Client: The target is a bacterial calcium/calmodulin dependent protein kinase II association-domain protein.

Target sequence: MKYDQEISALFDAWNEAIQSGDPDRVTALYAFNGILLPTVSNQVRHNHAEIRDYFVHFLAKKPKGTINESNIRVYNDIAINSGVYTFDFSPPDGEPFSVTGRFTYVYQWFGDHWLIIEHHSSMMPEK

Starting minibinder: MSAEEKRLLRQLRRLGDFAARKAKAGEELTPAEQREFMRAYRRIIRYWAENSGAYAALFSRKNR

A model of the two together, with the target as the first chain:
Amino acid sequence: MKYDQEISALFDAWNEAIQSGDPDRVTALYAFNGILLPTVSNQVRHNHAEIRDYFVHFLAKKPKGTINESNIRVYNDIAINSGVYTFDFSPPDGEPFSVTGRFTYVYQWFGDHWLIIEHHSSMMPEK
Amino acid sequence: MSAEEKRLLRQLRRLGDFAARKAKAGEELTPAEQREFMRAYRRIIRYWAENSGAYAALFSRKNR
Repeated sequence: MKYDQEISALFDAWNEAIQSGDPDRVTALYAFNGILLPTVSNQVRHNHAEIRDYFVHFLAKKPKGTINESNIRVYNDIAINSGVYTFDFSPPDGEPFSVTGRFTYVYQWFGDHWLIIEHHSSMMPEK
Repeated sequence: MSAEEKRLLRQLRRLGDFAARKAKAGEELTPAEQREFMRAYRRIIRYWAENSGAYAALFSRKNR
């Protein structure tokens, strides 16, 4: 489906940004009032400074994401991608490890570009 | 990182900090401030799109 390719590619940009090692690159993909609910932090992030702070720590572990499942729905200027992704971490000071999580990205079209307005990520609750 | 990319990212960070201060004060961005923010987003995302096909997707929305 054509929307699947377009919205799926937004994850690829985000994934490239986190692999760059630069938290400013990934933060720039969020709306200035975007909301991030990260997997491994109790604090909801409400603005760029708070989102950047999360990614400073997240990127230190050198993450790379892979989509395991993706469900894309588009409603006018809003696109939603929900599913499961796995992050492979290669921390410089530790052993490699992986974390699988459930996600929702909500994107908004701002006339000529997409930004993330909501991103929720949670751990898999079952063993 | 190029000097141009660094400049664009610094500008976006300053605007993000400003937006956070406005929100903490219970204030909304003016239409002029919103336009300045959208210009800053367009500049940095377009800069990356010229250097990576992945970022070009951020500008893609076409009915086919």

Consultant: Every structure and change in binding discussed here is predicted, not measured.

Client: The first round is Y55F, in the binder's third helix, where the tyrosine rests against target E16 and L29. Would it hurt how the binder sticks?

Consultant: No, it's actually predicted to help. Phenylalanine keeps both contacts and adds target A13. Dropping the hydroxyl probably suits the nonpolar surface formed by that alanine and leucine. The Y55F design becomes the incumbent, the best so far.

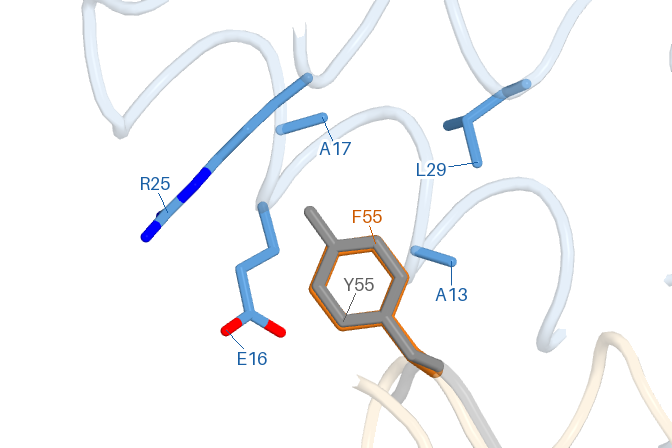
Y55F with target A13, E16, A17, R25 and L29, showing the old side chain in gray, the new in orange and target residues in blue. The close-ups each come from a single predicted structure, whose polar contacts are dashed; the text follows the consensus of the predictions, so the two can differ.

Client: F37, in the binder's second helix, leans on target F32. Quick sanity check on F37Q: gain, loss, or wash?

Consultant: A predicted wash, so the incumbent stays. Glutamine still lies against target F32, which suggests that this contact doesn't require a pair of aromatic rings.

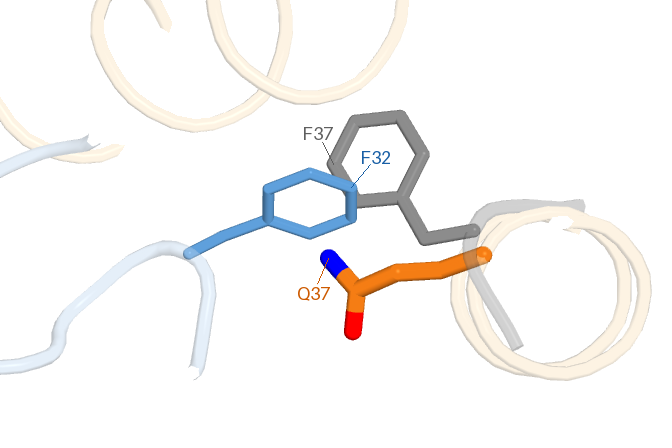
F37Q beside target F32.

Client: In the same helix, Y41 hydrogen-bonds to target H48 and the backbone of target Y30 and F32, while nestling among target A31, F32, H48, H113 and L115. Briefly: Y41H and binding?

Consultant: No effect is expected, and the substitution isn't kept. Histidine bonds to the backbone of target A28 and Y30 and still touches A31 and L115, but gives up target F32, H48 and H113. The smaller ring seems to trade one workable set of contacts for another.

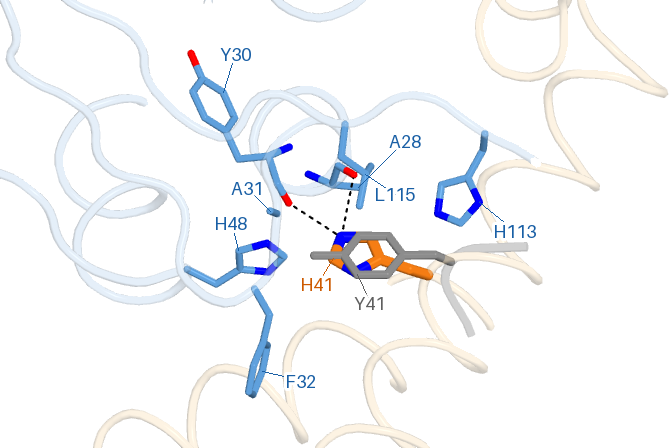
Y41H among target A28, Y30, A31, F32, H48, H113 and L115.

Client: L9, in the binder's first helix, sits against target D24. After L9N, does the binder hold on more or less avidly?

Consultant: Less avidly, the prediction says, so leucine stays. Asparagine still reaches target D24, but binder M1 loses target D22, and binder E5 ends up near that like charge. Leucine may offer a nonpolar surface that a short amide can't replace.

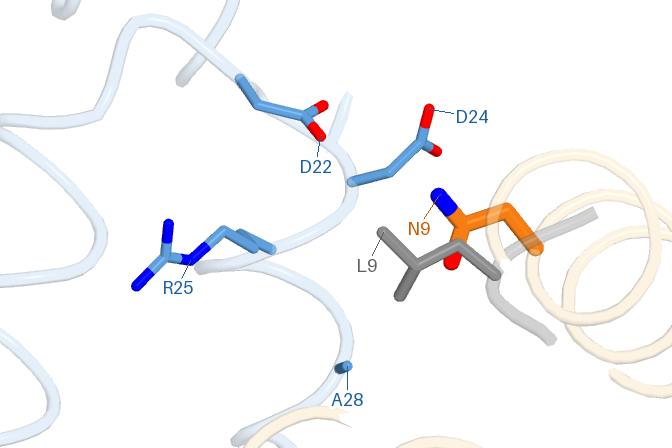
L9N with target D22, D24, R25 and A28.

Client: L58, in the binder's third helix, touches target L29 and makes a backbone-to-backbone hydrogen bond with target W114. Would L58V hurt?

Consultant: Yes, it's predicted to hurt, and it is set aside. The backbone bond survives, but the contact with target L29 goes. Valine is probably too short to reach, and its branching near the backbone is also less favorable in a helix.

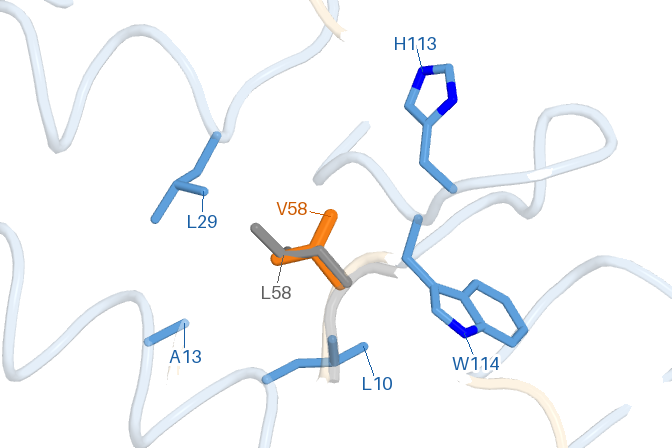
L58V with target L10, A13, L29, H113 and W114.

Client: R42, in the binder's second helix, lies against target D112 and forms a salt bridge with it. Is R42K a gain, a loss, or a wash?

Consultant: A computed loss, so arginine stays. Lysine preserves the salt bridge but not the close packing. Charge alone appears insufficient here, and arginine's broad, flat end group may fit the aspartate better.

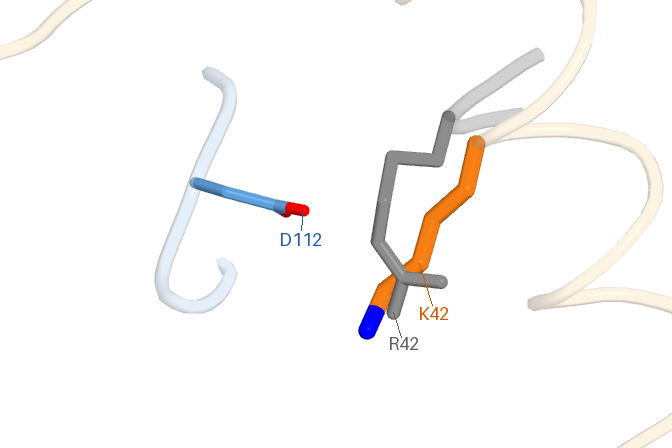
R42K beside target D112.

Client: F59, in the binder's third helix, rests on target H113. In brief, what does F59T do to binding?

Consultant: Improves it, by the prediction. Threonine only grazes target W109, D112 and H113. Elsewhere, binder A54 picks up target E16, while binder R61 loses a backbone hydrogen bond to target E6. These contacts don't readily explain the gain. The incumbent now carries Y55F and F59T.

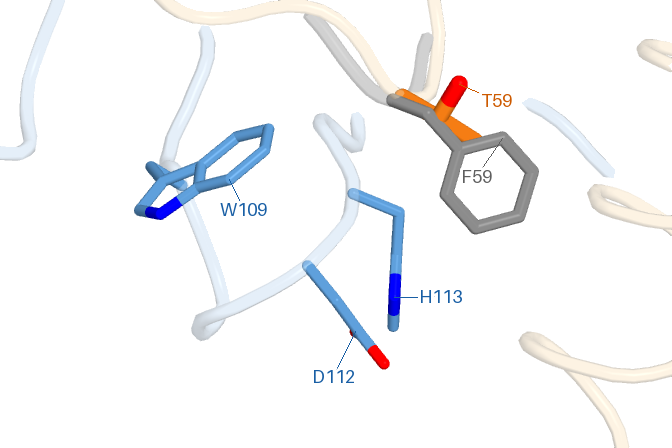
F59T with target W109, D112 and H113.

Client: E5, in the binder's first helix, forms a salt bridge with target R25. After E5K, is binding more or less avid?

Consultant: Far less avid, as modelled, and the substitution is dropped. Lysine puts a positive charge beside target R25, and the contacts of binder M1 with target D22 and binder I45 with target H113 disappear. Turning an attraction into a repulsion is the likely cause.

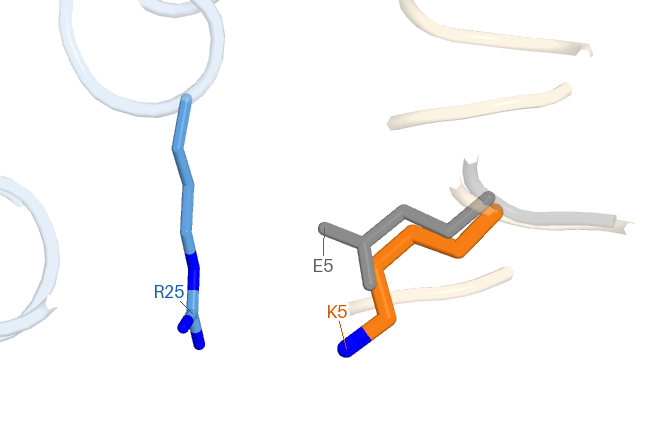
E5K beside target R25.

Client: In this incumbent, binder L58 touches target A13 and L29 and retains its backbone bond to target W114. Would L58E hurt the binder's grip?

Consultant: Yes, it's predicted to hurt badly, so leucine remains. Glutamate finds no lasting partner on the target. Binder W48 also loses target A28, and binder S52 and A54 both lose target E16. A charge is probably unwelcome on this nonpolar patch, and the disturbance seems to spread to neighboring contacts.

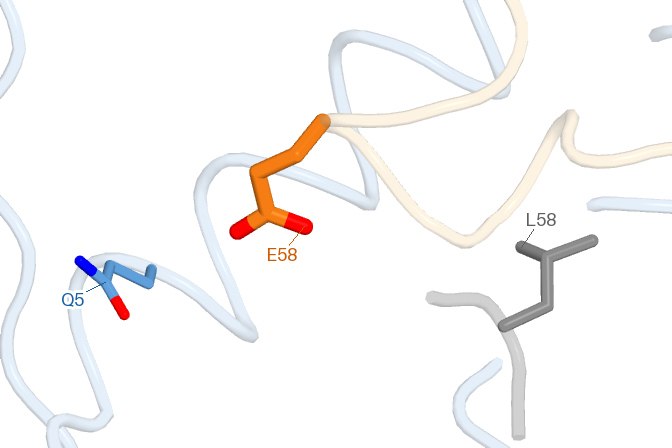
L58E with target Q5, the old binder overlaid on the new pose.

Client: K62, in the binder's tail, lies against target E6 and makes a backbone hydrogen bond to it. A quick check on K62T: gain, loss, or wash?

Consultant: A wash is expected. Threonine keeps the backbone bond, adds another hydrogen bond to target E6 and touches target Y3. Contacts so near the chain's end may be too mobile to add much. The incumbent is unchanged.

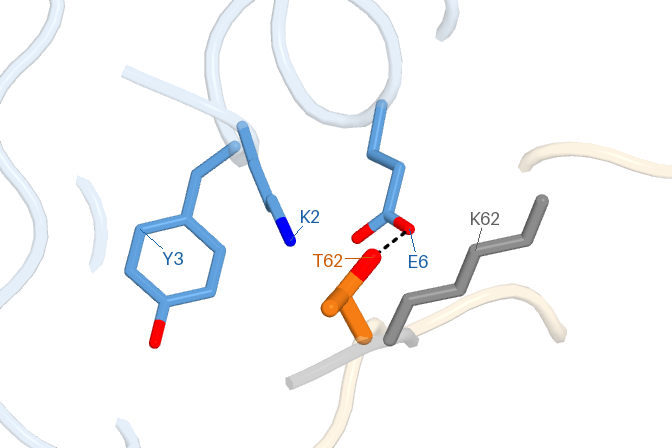
K62T with target K2, Y3 and E6.

Client: Back to binder L9, the first-helix leucine against target D24. Briefly: L9T and binding?

Consultant: Impairs it, according to the prediction, so it isn't adopted. Threonine still touches target D24, but again binder M1 leaves target D22 and binder E5 comes near it. Two smaller polar residues now behave alike, which supports a preference for leucine's size and nonpolar character.

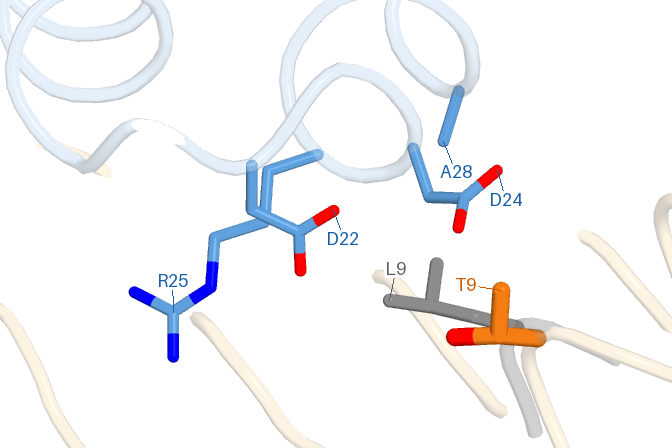
L9T with target D22, D24, R25 and A28.

Client: This round repeats F37Q, now with F59T in place. The binder's phenylalanine still meets target F32. Gain, loss, or wash this time?

Consultant: Again a predicted wash, and phenylalanine stays. As before, glutamine maintains the contact with target F32 while binder L12 loses target H48. Either side chain seems able to cover that ring.

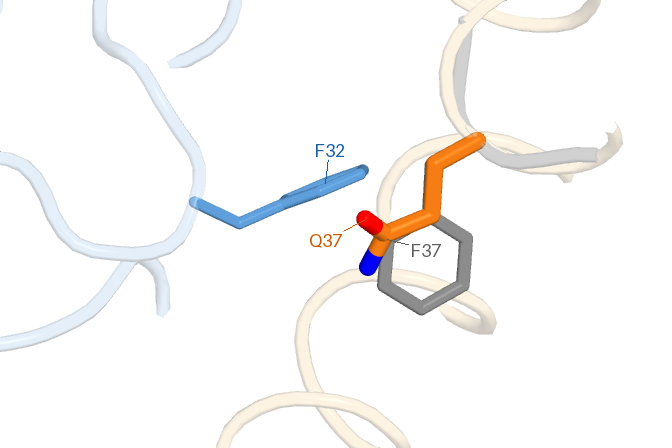
F37Q next to target F32.

Client: Binder L58 again, with its contacts to target A13 and L29 and its backbone bond to target W114. After L58A, does the binder bind more or less avidly?

Consultant: Much less avidly in the prediction, so the incumbent stands. Alanine touches target A9 and A13, but loses both target L29 and the bond to W114. Binder W48 also comes away from target R25 and A28. Taken with valine and glutamate, this suggests that the position needs both reach and nonpolar character to seat the third helix.

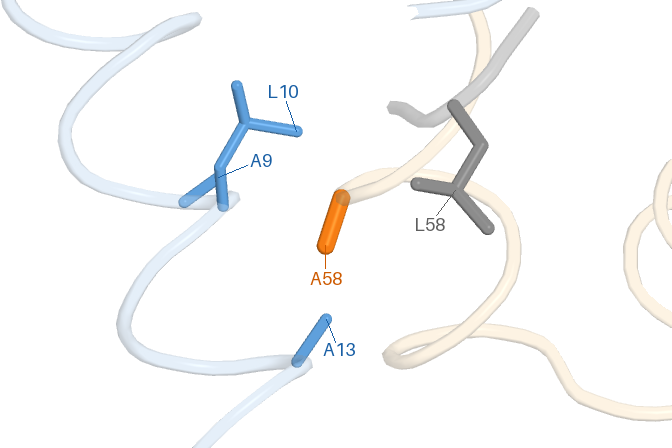
L58A with target A9, L10 and A13, the old binder overlaid on the new pose.

Client: M1, just ahead of the binder's first helix, touches target D22. Would M1T hurt binding?

Consultant: No, no real effect is predicted, and it isn't carried forward. Threonine has no stable contact with the target. Elsewhere, binder R46 gains a salt bridge to target D112, and target F32 exchanges binder L12, L15 and A19 for binder L29. The methionine's contact may be dispensable, or these shifts may offset its loss.

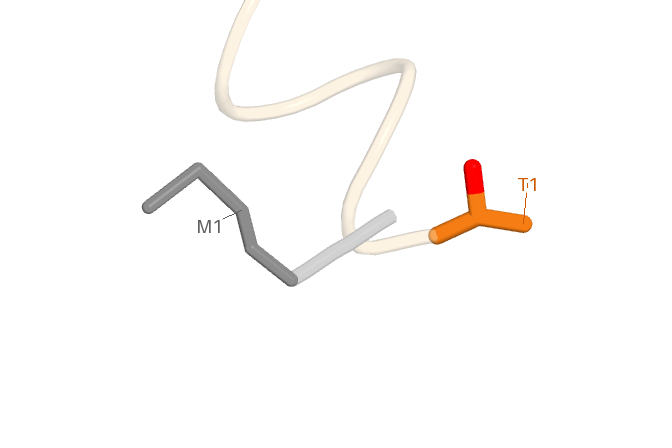
M1T, the old binder overlaid on the new pose, with no target residue near enough to draw.

Client: W48, in the binder's second helix, lies across target R25 and A28. Sanity check on W48Y: gain, loss, or wash?

Consultant: A wash, as computed, so tryptophan stays. Tyrosine keeps target R25 and lets go of A28. An aromatic face against the arginine may be most of what this position needs.

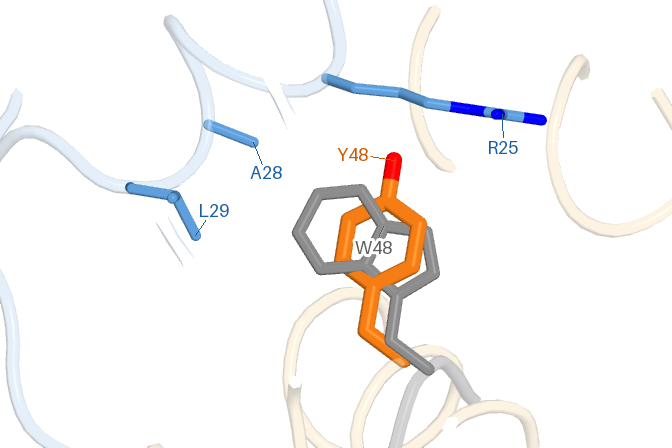
W48Y with target R25, A28 and L29.

Client: Y41H comes up again, now alongside F59T. Here binder Y41 hydrogen-bonds to target H48 and the backbone of target Y30 and F32, and touches target F32, H48, H113 and L115. In short, what happens to binding?

Consultant: It's predicted to improve, making this the new incumbent. Histidine bonds to the backbone of target A28, Y30 and F32, and sits against target A31 and L115. Around target F32, binder L29 and Q34 replace binder L12, L15 and A19, while binder F37 gains target H48.

In the earlier, neutral round, histidine lacks the bond to target F32, so keeping it may tip the balance. The two backgrounds differ only by F59T, which suggests that a substitution's value can depend on the rest of the binder.

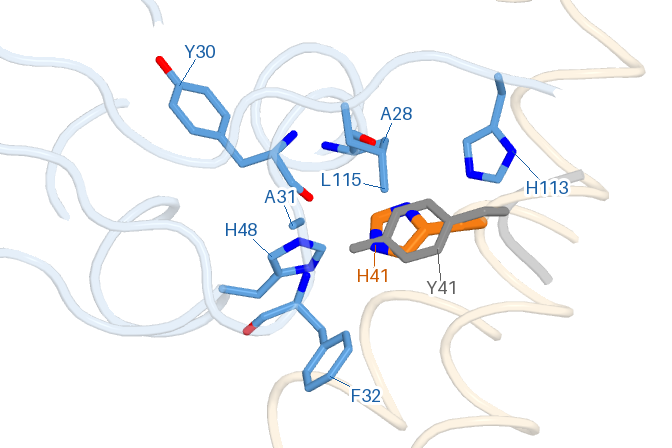
Y41H surrounded by target A28, Y30, A31, F32, H48, H113 and L115.

Client: Which design comes out best overall?

Consultant: The one combining Y41H, Y55F and F59T. It is predicted to bind far better than the starting design, and its interface is modelled with confidence.

Final sequence: MSAEEKRLLRQLRRLGDFAARKAKAGEELTPAEQREFMRAHRRIIRYWAENSGAFAALTSRKNR

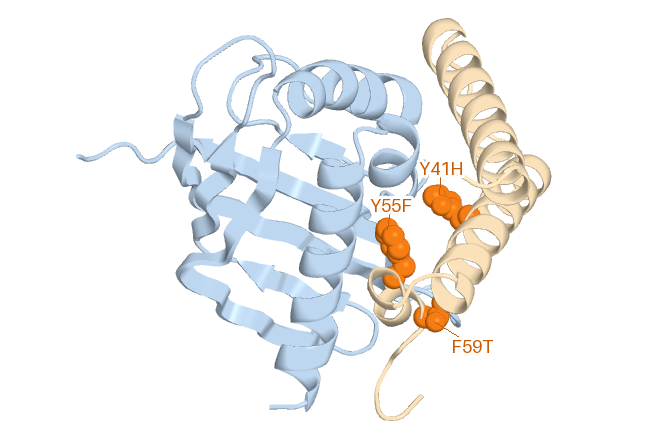
The whole final complex, with the target in pale blue, the binder in pale orange and the side chains that differ from the start as orange spheres.

Client: So what does this target want from a binder?

Consultant: The predictions most strongly favor leucine at binder position 58, reaching target L29 with its backbone bonded to target W114, and glutamate at position 5, opposite target R25. They also favor leucine at binder position 9 against target D24, arginine at 42 against target D112, and phenylalanine at 55 by target A13. Threonine is preferred to phenylalanine at binder position 59, and with it in place, so is histidine to tyrosine at 41, where it bonds to the target's backbone.

Binder positions 1, 37, 48 and 62 look tolerant, though each sees only one alternative. The changes to avoid, all expected to weaken binding, are a positive charge at 5, a shorter or acidic side chain at 58, a small polar one at 9, and lysine in place of arginine at 42.